The target is a DUF2493 domain-containing protein from Verrucomicrobiales: MQKLIIAGGRDYRFTKEDIELLDGKAIGEVISGGAKGADAEGEAWARSRDIPVVRFDADWGRHGRGAGPVRSRKMAEYADEVILFPGGRGTESMAREAKSAGITVTDRRGTPE

The starting binder is a nanobody: QWQLVESGGGLVQAGGSLRLSCTASGFTVSSYLMGWYRQTAGNEREWVAFIFTDGGTDYADSVEGRFTISRDNAKNTVYLQMNSLKPEDTAVYYCAARIRSERLGRKVWYWGQGTPVTVSS

Folding the sequences together gives this model.
């Protein structure tokens, strides 16, 4: 059973196709950065399937701007896999850290429609 | 051959301190996420602390402010400094490394044998 990071934009909402993709994976744990959007959608999906959620919360003493890439690196060091949904520079940072850590990347950022 | 060998456990009074050591052979501790877990009888292993490849650390809420994880790359050793110990800290403490298994195509936890810690009241 895989430890999966679900990442993407703070406004992203799962489509039916996204949920079907997730349901097709053998997931034992969902790893969340605790943000809105894709993170929250992933947490809700996991809880609805009785999949444990592990949050990598950071101390955001300076509002988290400098902590984001560090958190992504920590998450990637722990995880087996990441699924990337459409998002901005934070999602791009997660992608780079995942590649650096050598985990499996499922990239849905560029999927049309 | 990869090995993790914990040492430094024992019996200590509440309020006391212990320093656990975890020496690795066969791999470099700074190349992997390293951590400490603990286990009481009849329970699953509980996460205690991580040290990441960049030296960043993270702790379970129950130990933050009391425990410190550190790394000595020259000795290939990870430490857990445990201060202000409480009876609730009584457990077997395990060193762990997050290692990619080529055979499985995924990461696994590689565990030490454990070092018991007993904190008396």
């Amino acid at each position: 059973m895989q430890k999966l990071i679900i990442a993407g934009g703070r406004d992203y909402r799962f489509t039916k196709e996204d949920i079907e993709l997730l349901d097709g994976k053998a997931i034992g744990e969902v790893i969340s950065g605790g943000a809105k959007g894709a993170d929250a959608e992933g947490e809700a999906w996991a809880r609805s399937r009785d999949i444990p959620v592990v949050r990598f919360d950071a101390d955001w003493g300076r509002h988290g701007r400098g902590a984001g890439p560090v958190r992504s690196r920590k998450m990637a060091e722990y995880a087996d896999e990441v699924i990337l949904f459409p998002g901005g520079r934070g999602t791009e940072s997660m992608a780079r850290e995942a590649k650096s850590a050598g985990i499996t990347v499922t990239d849905r950022r560029g999927t049309p429609e | 051959q990869w090995q993790l060998v914990e040492s430094g456990g024992g019996l200590v009074q509440a309020g006391g301190s212990l320093r656990l050591s975890c020496t690795a052979s066969g791999f470099t501790v700074s190349s992997y996420l390293m951590g400490w877990y603990r286990q009481t009888a009849g329970n699953e292993r509980e996460w205690v602390a991580f040290i990441f490849t960049d030296g960043g650390t993270d702790y379970a809420d129950s130990v933050e402010g009391r425990f410190t994880i550190s790394r000595d790359n020259a000795k290939n050793t990870v430490y857990l400094q445990m201060n202000s110990l409480k009876p609730e800290d009584t457990a077997v403490y395990y060193c762990a490394a997050r290692i990619r298994s080529e055979r499985l195509g995924r990461k696994v936890w590689y565990w030490g044998q454990g070092t018991p810690v007993t904190v008396s009241s």

The site centres on a target helix bearing Lys74, Glu77 and Tyr78, with Lys3 and Phe56 on strands and Ala79 and Asp80 in a loop. Numbering runs sequentially along each chain, not by an antibody scheme. Every structure and outcome here is computed rather than measured. Each mutant is compared with the parent, the best design so far, and a change carries forward only where stated.

Problem: Assess whether Arg98→Lys, in the binder's CDR3, is likely to gain or lose affinity.

Solution: It is predicted to lose a great deal. Arg98 forms a salt bridge with target Asp80 and a hydrogen bond to the Tyr78 backbone. The lysine mutant cannot be placed reliably, which suggests that positive charge alone is not enough.

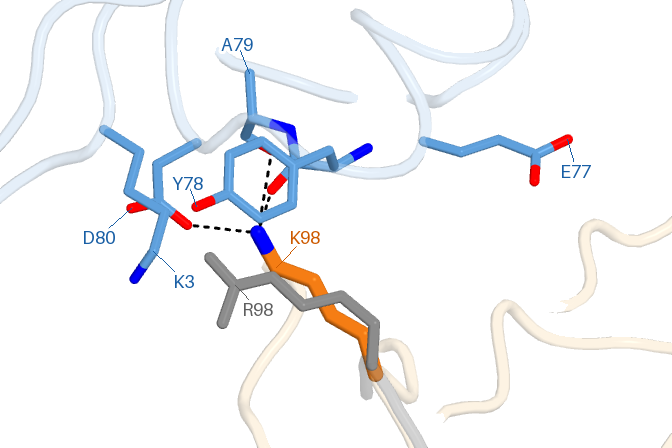
Arg98→Lys, with the old side chain gray, the new one orange, and target residues including Tyr78 and Asp80 blue. These views use one predicted model apiece and draw its polar contacts as dashes; a bond that most other predictions lack is treated as absent in the text.

Problem: Briefly, what does Arg100→Tyr in CDR3 do to predicted binding?

Solution: Essentially nothing. Arg100 hydrogen-bonds to the backbone of target Gly102, while tyrosine finds no lasting partner, so that bond appears dispensable.

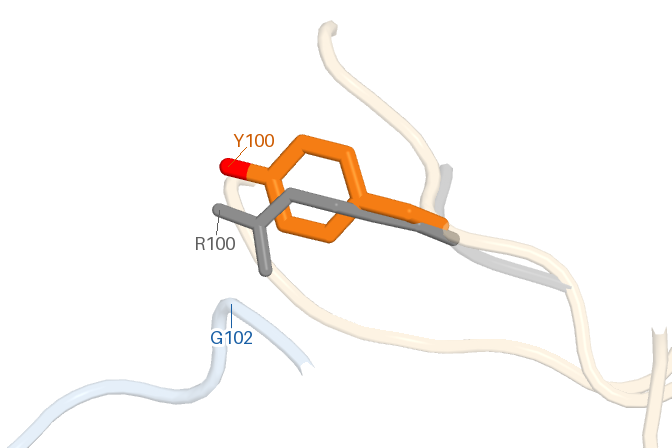
Arg100→Tyr beside target Gly102.

Problem: Could Trp109→Arg in CDR3 cost the binder some of its grip?

Solution: Yes, the predicted grip loosens sharply. Trp109 lies against target Tyr78, and the mutant has no convincing binding mode. A flexible, charged side chain probably substitutes poorly for the broad aromatic face.

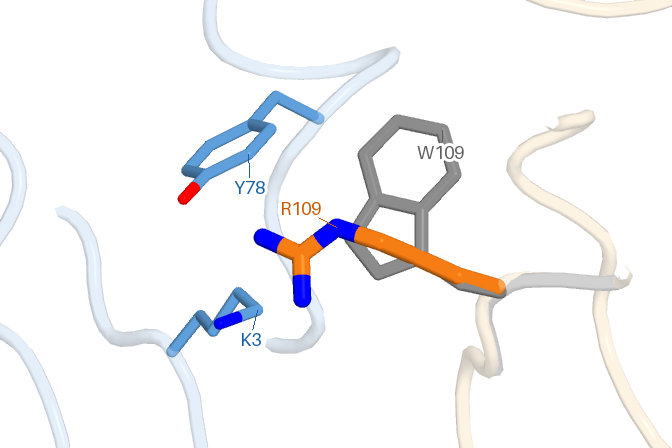
Trp109→Arg, laid onto the parent's pose, with target Lys3 and Tyr78.

Problem: Is Lys107→Thr in CDR3 likely to raise or lower affinity?

Solution: Expected affinity falls steeply. Lys107 hydrogen-bonds to the target backbone at Ala76 and Glu77 and rests against Ile103. Threonine is presumably too short to reach those carbonyls, though the mutant's placement is too uncertain to tell.

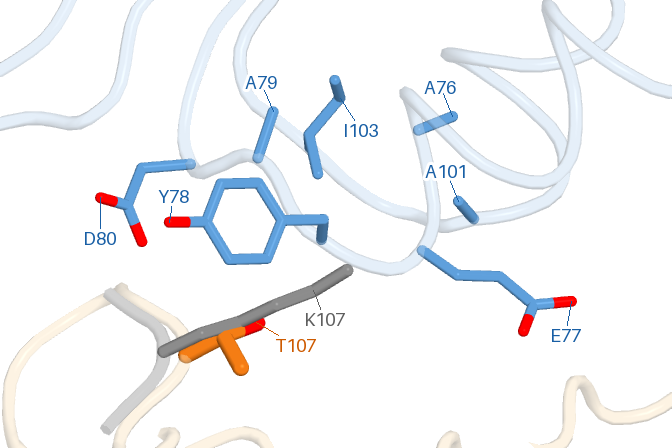
Lys107→Thr, laid onto the parent's pose, with target Ala76, Glu77 and Ile103.

Problem: In brief, how does Asp58→Met in CDR2 affect binding?

Solution: It greatly improves predicted binding. Asp58 has no consistent contact, whereas methionine packs against target Phe56. A flexible nonpolar chain plausibly suits that ring better than a carboxylate, which prefers water. This mutant becomes the parent.

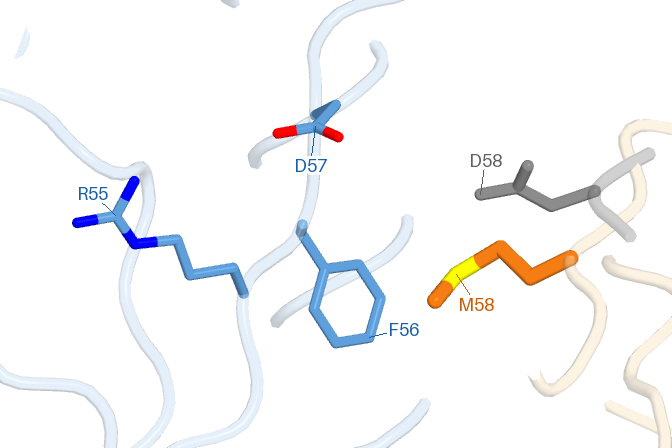
Asp58→Met with target Arg55, Phe56 and Asp57.

Problem: Could Gly56→Ile in the binder's CDR2 loosen its grip?

Solution: Yes, the modelled grip loosens. Glycine only grazes target Arg62 and Lys74, and isoleucine settles against Lys74. The added contact does not explain the loss; perhaps the loop needs glycine's backbone freedom.

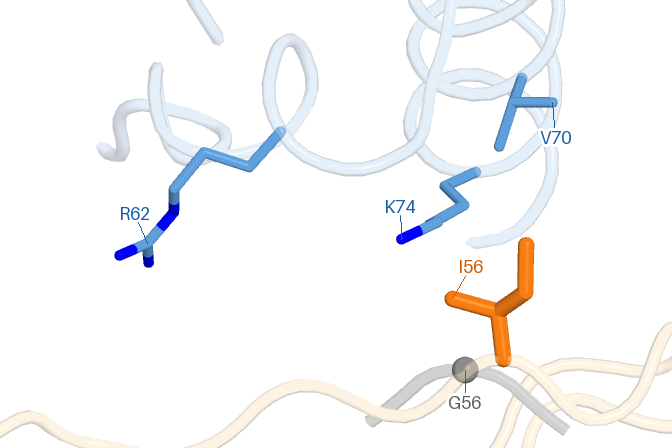
Binder Gly56→Ile with target Arg62, Val70 and Lys74.

Problem: Assess whether the Lys107→Leu mutant gains or loses affinity.

Solution: It is expected to lose affinity. Lysine's hydrogen bonds to the backbone of target Ala76 and Glu77 give way to glancing contacts. Leucine's side chain cannot donate a hydrogen bond, which the end of this helix seems to call for.

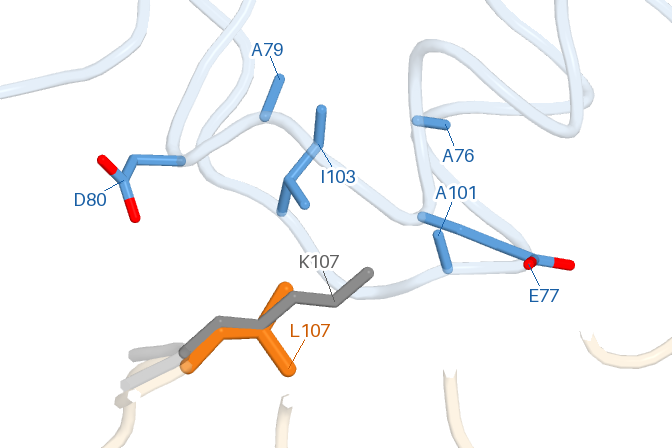
Lys107→Leu with target Ala76, Glu77 and Ile103.

Problem: Briefly, what does Arg98→Asp mean for binding?

Solution: It severely impairs predicted binding. Arginine's links to target Tyr78 and Asp80 are gone, and no dependable pose emerges. Repulsion between the new carboxylate and Asp80 may contribute.

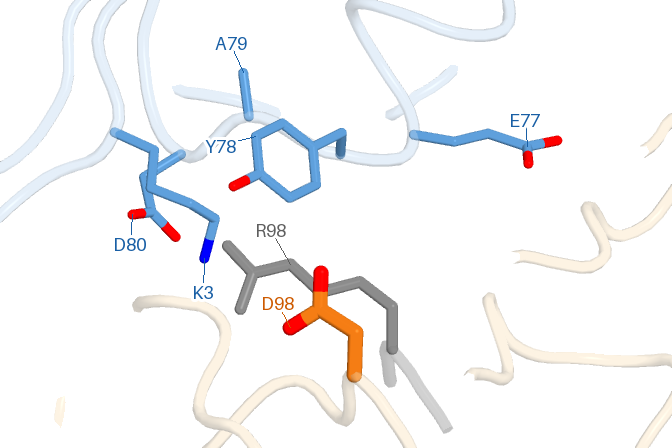
Arg98→Asp with target Lys3, Tyr78 and Asp80.

Problem: Could Phe52→Tyr in CDR2 weaken the binder's hold?

Solution: Yes, the computed hold is far weaker. Phe52 nestles against target Phe56, Lys74 and Glu77. The mutant cannot be positioned with confidence, hinting that this spot has little tolerance for an added hydroxyl.

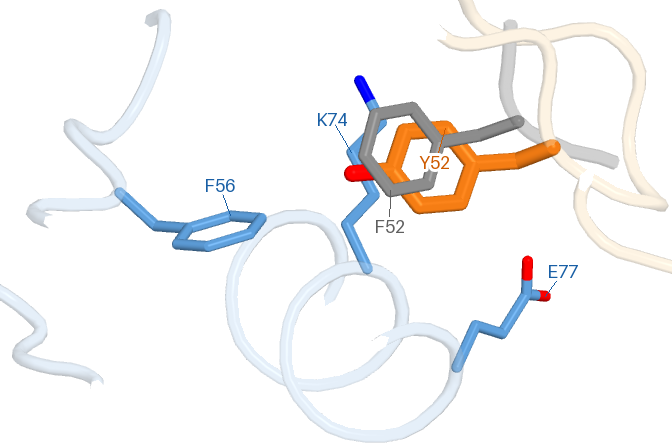
Phe52→Tyr with target Phe56, Lys74 and Glu77.

Problem: Is the Met58→Gly mutant likely to gain or lose affinity?

Solution: A loss is predicted. Glycine gives up the packing against target Phe56 and merely brushes Trp60. Binder Phe50 picks up contact with Trp60, apparently too little to compensate.

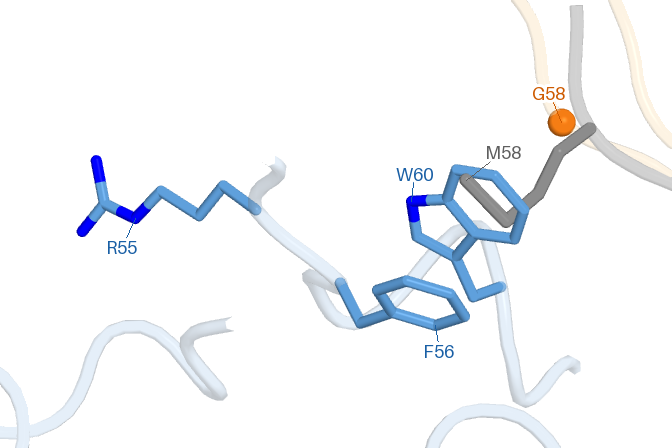
Met58→Gly with target Phe56 and Trp60.

Problem: In short, how does binding respond to Arg98→Ala?

Solution: Predicted binding declines. Alanine loses the bonds to target Tyr78 and Asp80 and scarcely reaches Glu77, and the binder shifts. A methyl group is probably too small to steady this part of the interface.

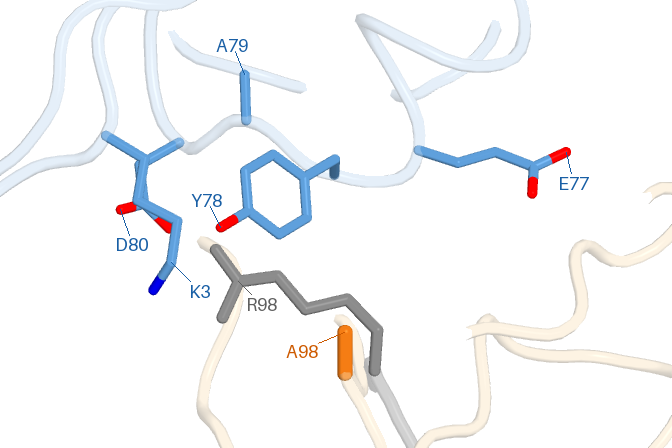
Arg98→Ala with target Glu77, Tyr78 and Asp80.

Problem: Could Met58→Phe cost the binder some grip?

Solution: Yes, the modelled grip slackens. The new ring lies against target Trp60 instead of Phe56, and a new salt bridge from binder Asp54 to target Lys74 does not make up the difference. Shape seems to matter here as well as nonpolar character.

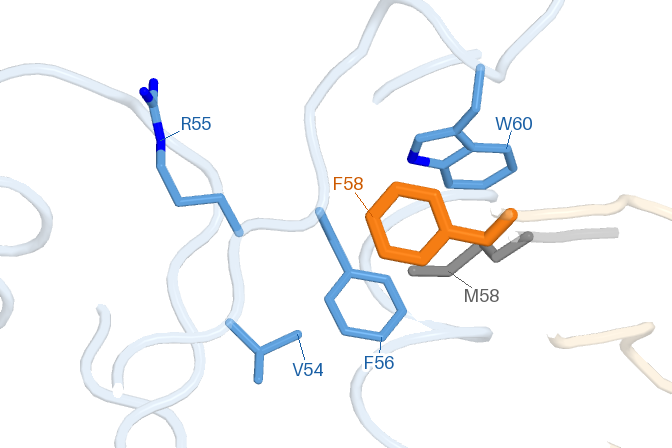
Met58→Phe with target Phe56 and Trp60.

Problem: Assess whether Arg98→Leu is likely to raise or lower affinity.

Solution: Predicted affinity rises greatly. Leucine trades arginine's salt bridge and hydrogen bond for packing against target Tyr78, a contact that binder Trp109 gives up. Binder Lys107 also gains a backbone hydrogen bond to target Lys3 and contact with Ala79. Covering the tyrosine with a nonpolar group may be worth more than polar bonds that compete with water. This mutant, which retains Met58, becomes the parent.

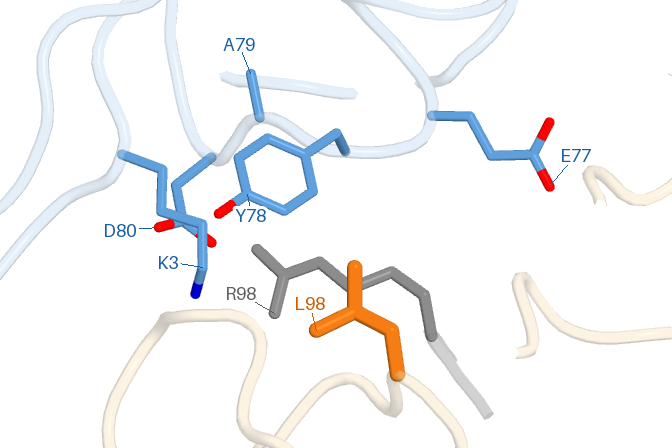
Arg98→Leu with target Lys3, Tyr78 and Asp80.

Problem: Briefly, what does Phe52→Tyr do to binding in this parent?

Solution: It again impairs predicted binding badly. Tyrosine still meets target Lys74 and Glu77 but loses Phe56, possibly because the ring moves to accommodate its hydroxyl.

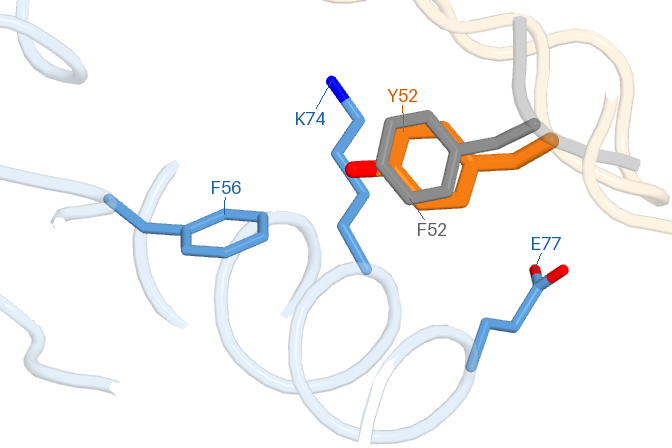
Phe52→Tyr beside target Phe56, Lys74 and Glu77.

Problem: Could Leu98→Val loosen the grip?

Solution: Yes, the expected grip weakens. Valine loses target Tyr78 and only skims Glu77, so it is probably too short. Binder Trp109 returns to Tyr78 and binder Arg100 bonds to target Gly102, but binder Lys107 loses its backbone hydrogen bonds to target Lys3 and Asp80.

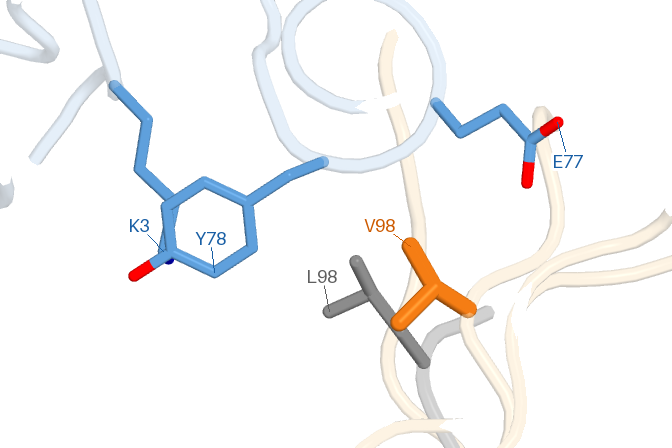
Leu98→Val with target Lys3, Glu77 and Tyr78.

Problem: Assess whether the Phe52→Asp mutant gains or loses affinity.

Solution: A large loss is predicted. Aspartate forms a salt bridge with target Lys74 but abandons Phe56 and Glu77. Binder Leu33 loses its packing and Thr53 its hydrogen bonds with Glu77, although binder Lys107 now leans on that residue. One charge pair seems a poor exchange for a ring that supports its neighbours.

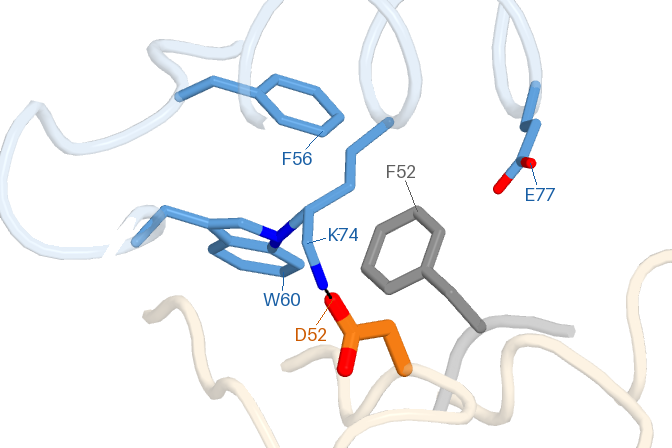
Phe52→Asp with target Phe56, Lys74 and Glu77.

Problem: In brief, how does Leu33→His in CDR1 affect binding?

Solution: It strongly impairs modelled binding. Leucine touches target Glu77 and Tyr78, while histidine keeps only Glu77, adding a hydrogen bond. The binder shifts, and Glu77 loses Phe52's packing and Thr53's hydrogen bonds, while binder Asp54 gains a salt bridge to target Lys74. The new polar bond appears to displace a better arrangement.

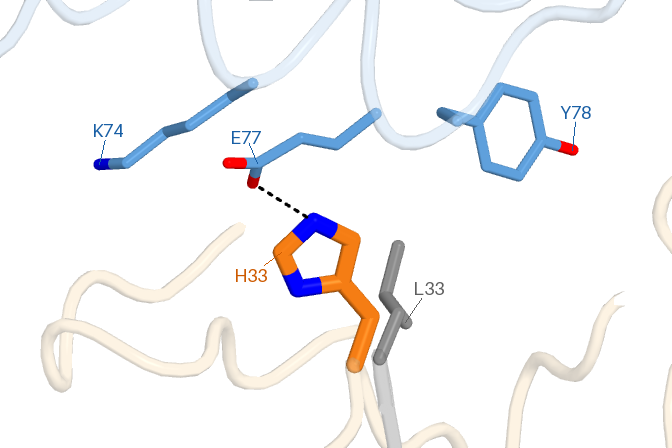
Leu33→His with target Lys74, Glu77 and Tyr78.

Problem: Could Met58→Glu cost the binder some of its hold?

Solution: Yes, the predicted hold loosens. Glutamate leaves target Phe56 to lie along Lys74 and form a salt bridge with it. That pairing is apparently worth less than methionine's contact with the ring.

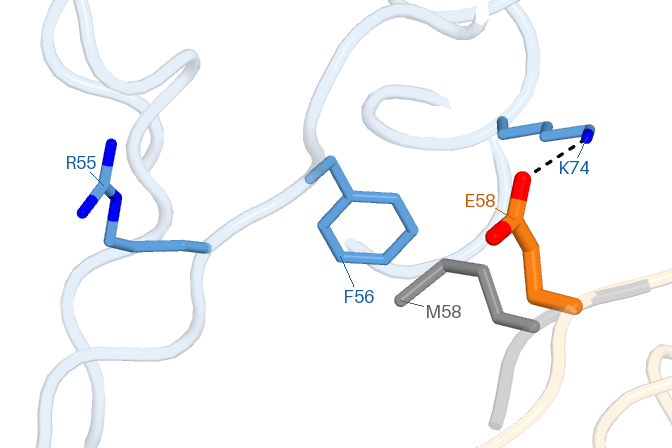
Met58→Glu with target Phe56 and Lys74.

Problem: Is Phe52→Arg likely to raise or lower affinity?

Solution: Computed affinity drops sharply. Without the ring against target Phe56, Lys74 and Glu77, no trustworthy pose is found. Arginine probably fits this patch poorly, and it brings positive charge near Lys74.

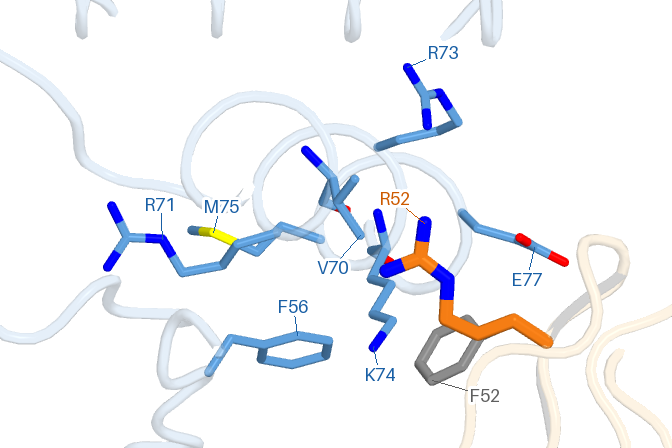
Phe52→Arg, laid onto the parent's pose, with target Phe56, Lys74 and Glu77.

The best design in the series is Asp58→Met/Arg98→Leu, which has a confidently modelled interface and is predicted to bind far better than the start: QWQLVESGGGLVQAGGSLRLSCTASGFTVSSYLMGWYRQTAGNEREWVAFIFTDGGTMYADSVEGRFTISRDNAKNTVYLQMNSLKPEDTAVYYCAALIRSERLGRKVWYWGQGTPVTVSS

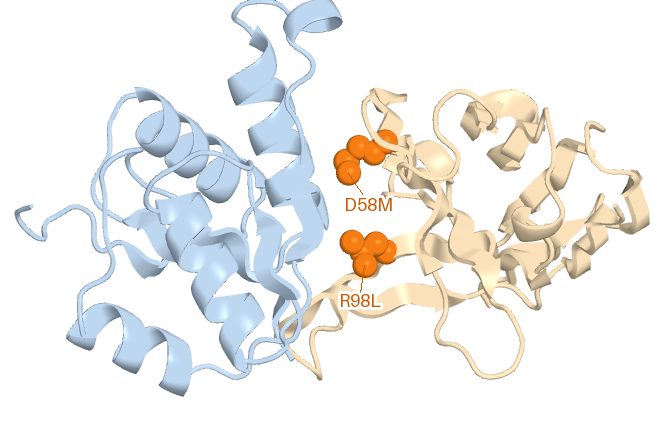
The final complex, with the target pale blue, the binder pale orange, and Met58 and Leu98 as orange spheres.

For this target, the predictions favor well-fitted nonpolar side chains against its aromatic residues Phe56 and Tyr78. Target Phe56 is best served by the binder's Met58, which outperforms aspartate, glutamate, glycine and phenylalanine, and by Phe52, where even tyrosine is costly. Target Tyr78 is covered by binder Leu33, Phe50 and Leu98. At position 98, leucine outranks both the smaller and the charged residues tried. Binder Trp109 appears to matter alongside Arg98, but is untested alongside Leu98.

The favored polar contacts run from binder Thr53 to target Glu77, and from binder Lys107 to the target backbone at Ala76, Glu77 and Ala79, with the lysine's own backbone bonding to Lys3 and Asp80. Binder position 100 tolerates tyrosine, while position 56 does better with glycine than with isoleucine. The predictions argue against polar replacements at binder positions 33 and 52, against shortening Lys107, and against giving up packing on an aromatic ring for the sake of a salt bridge.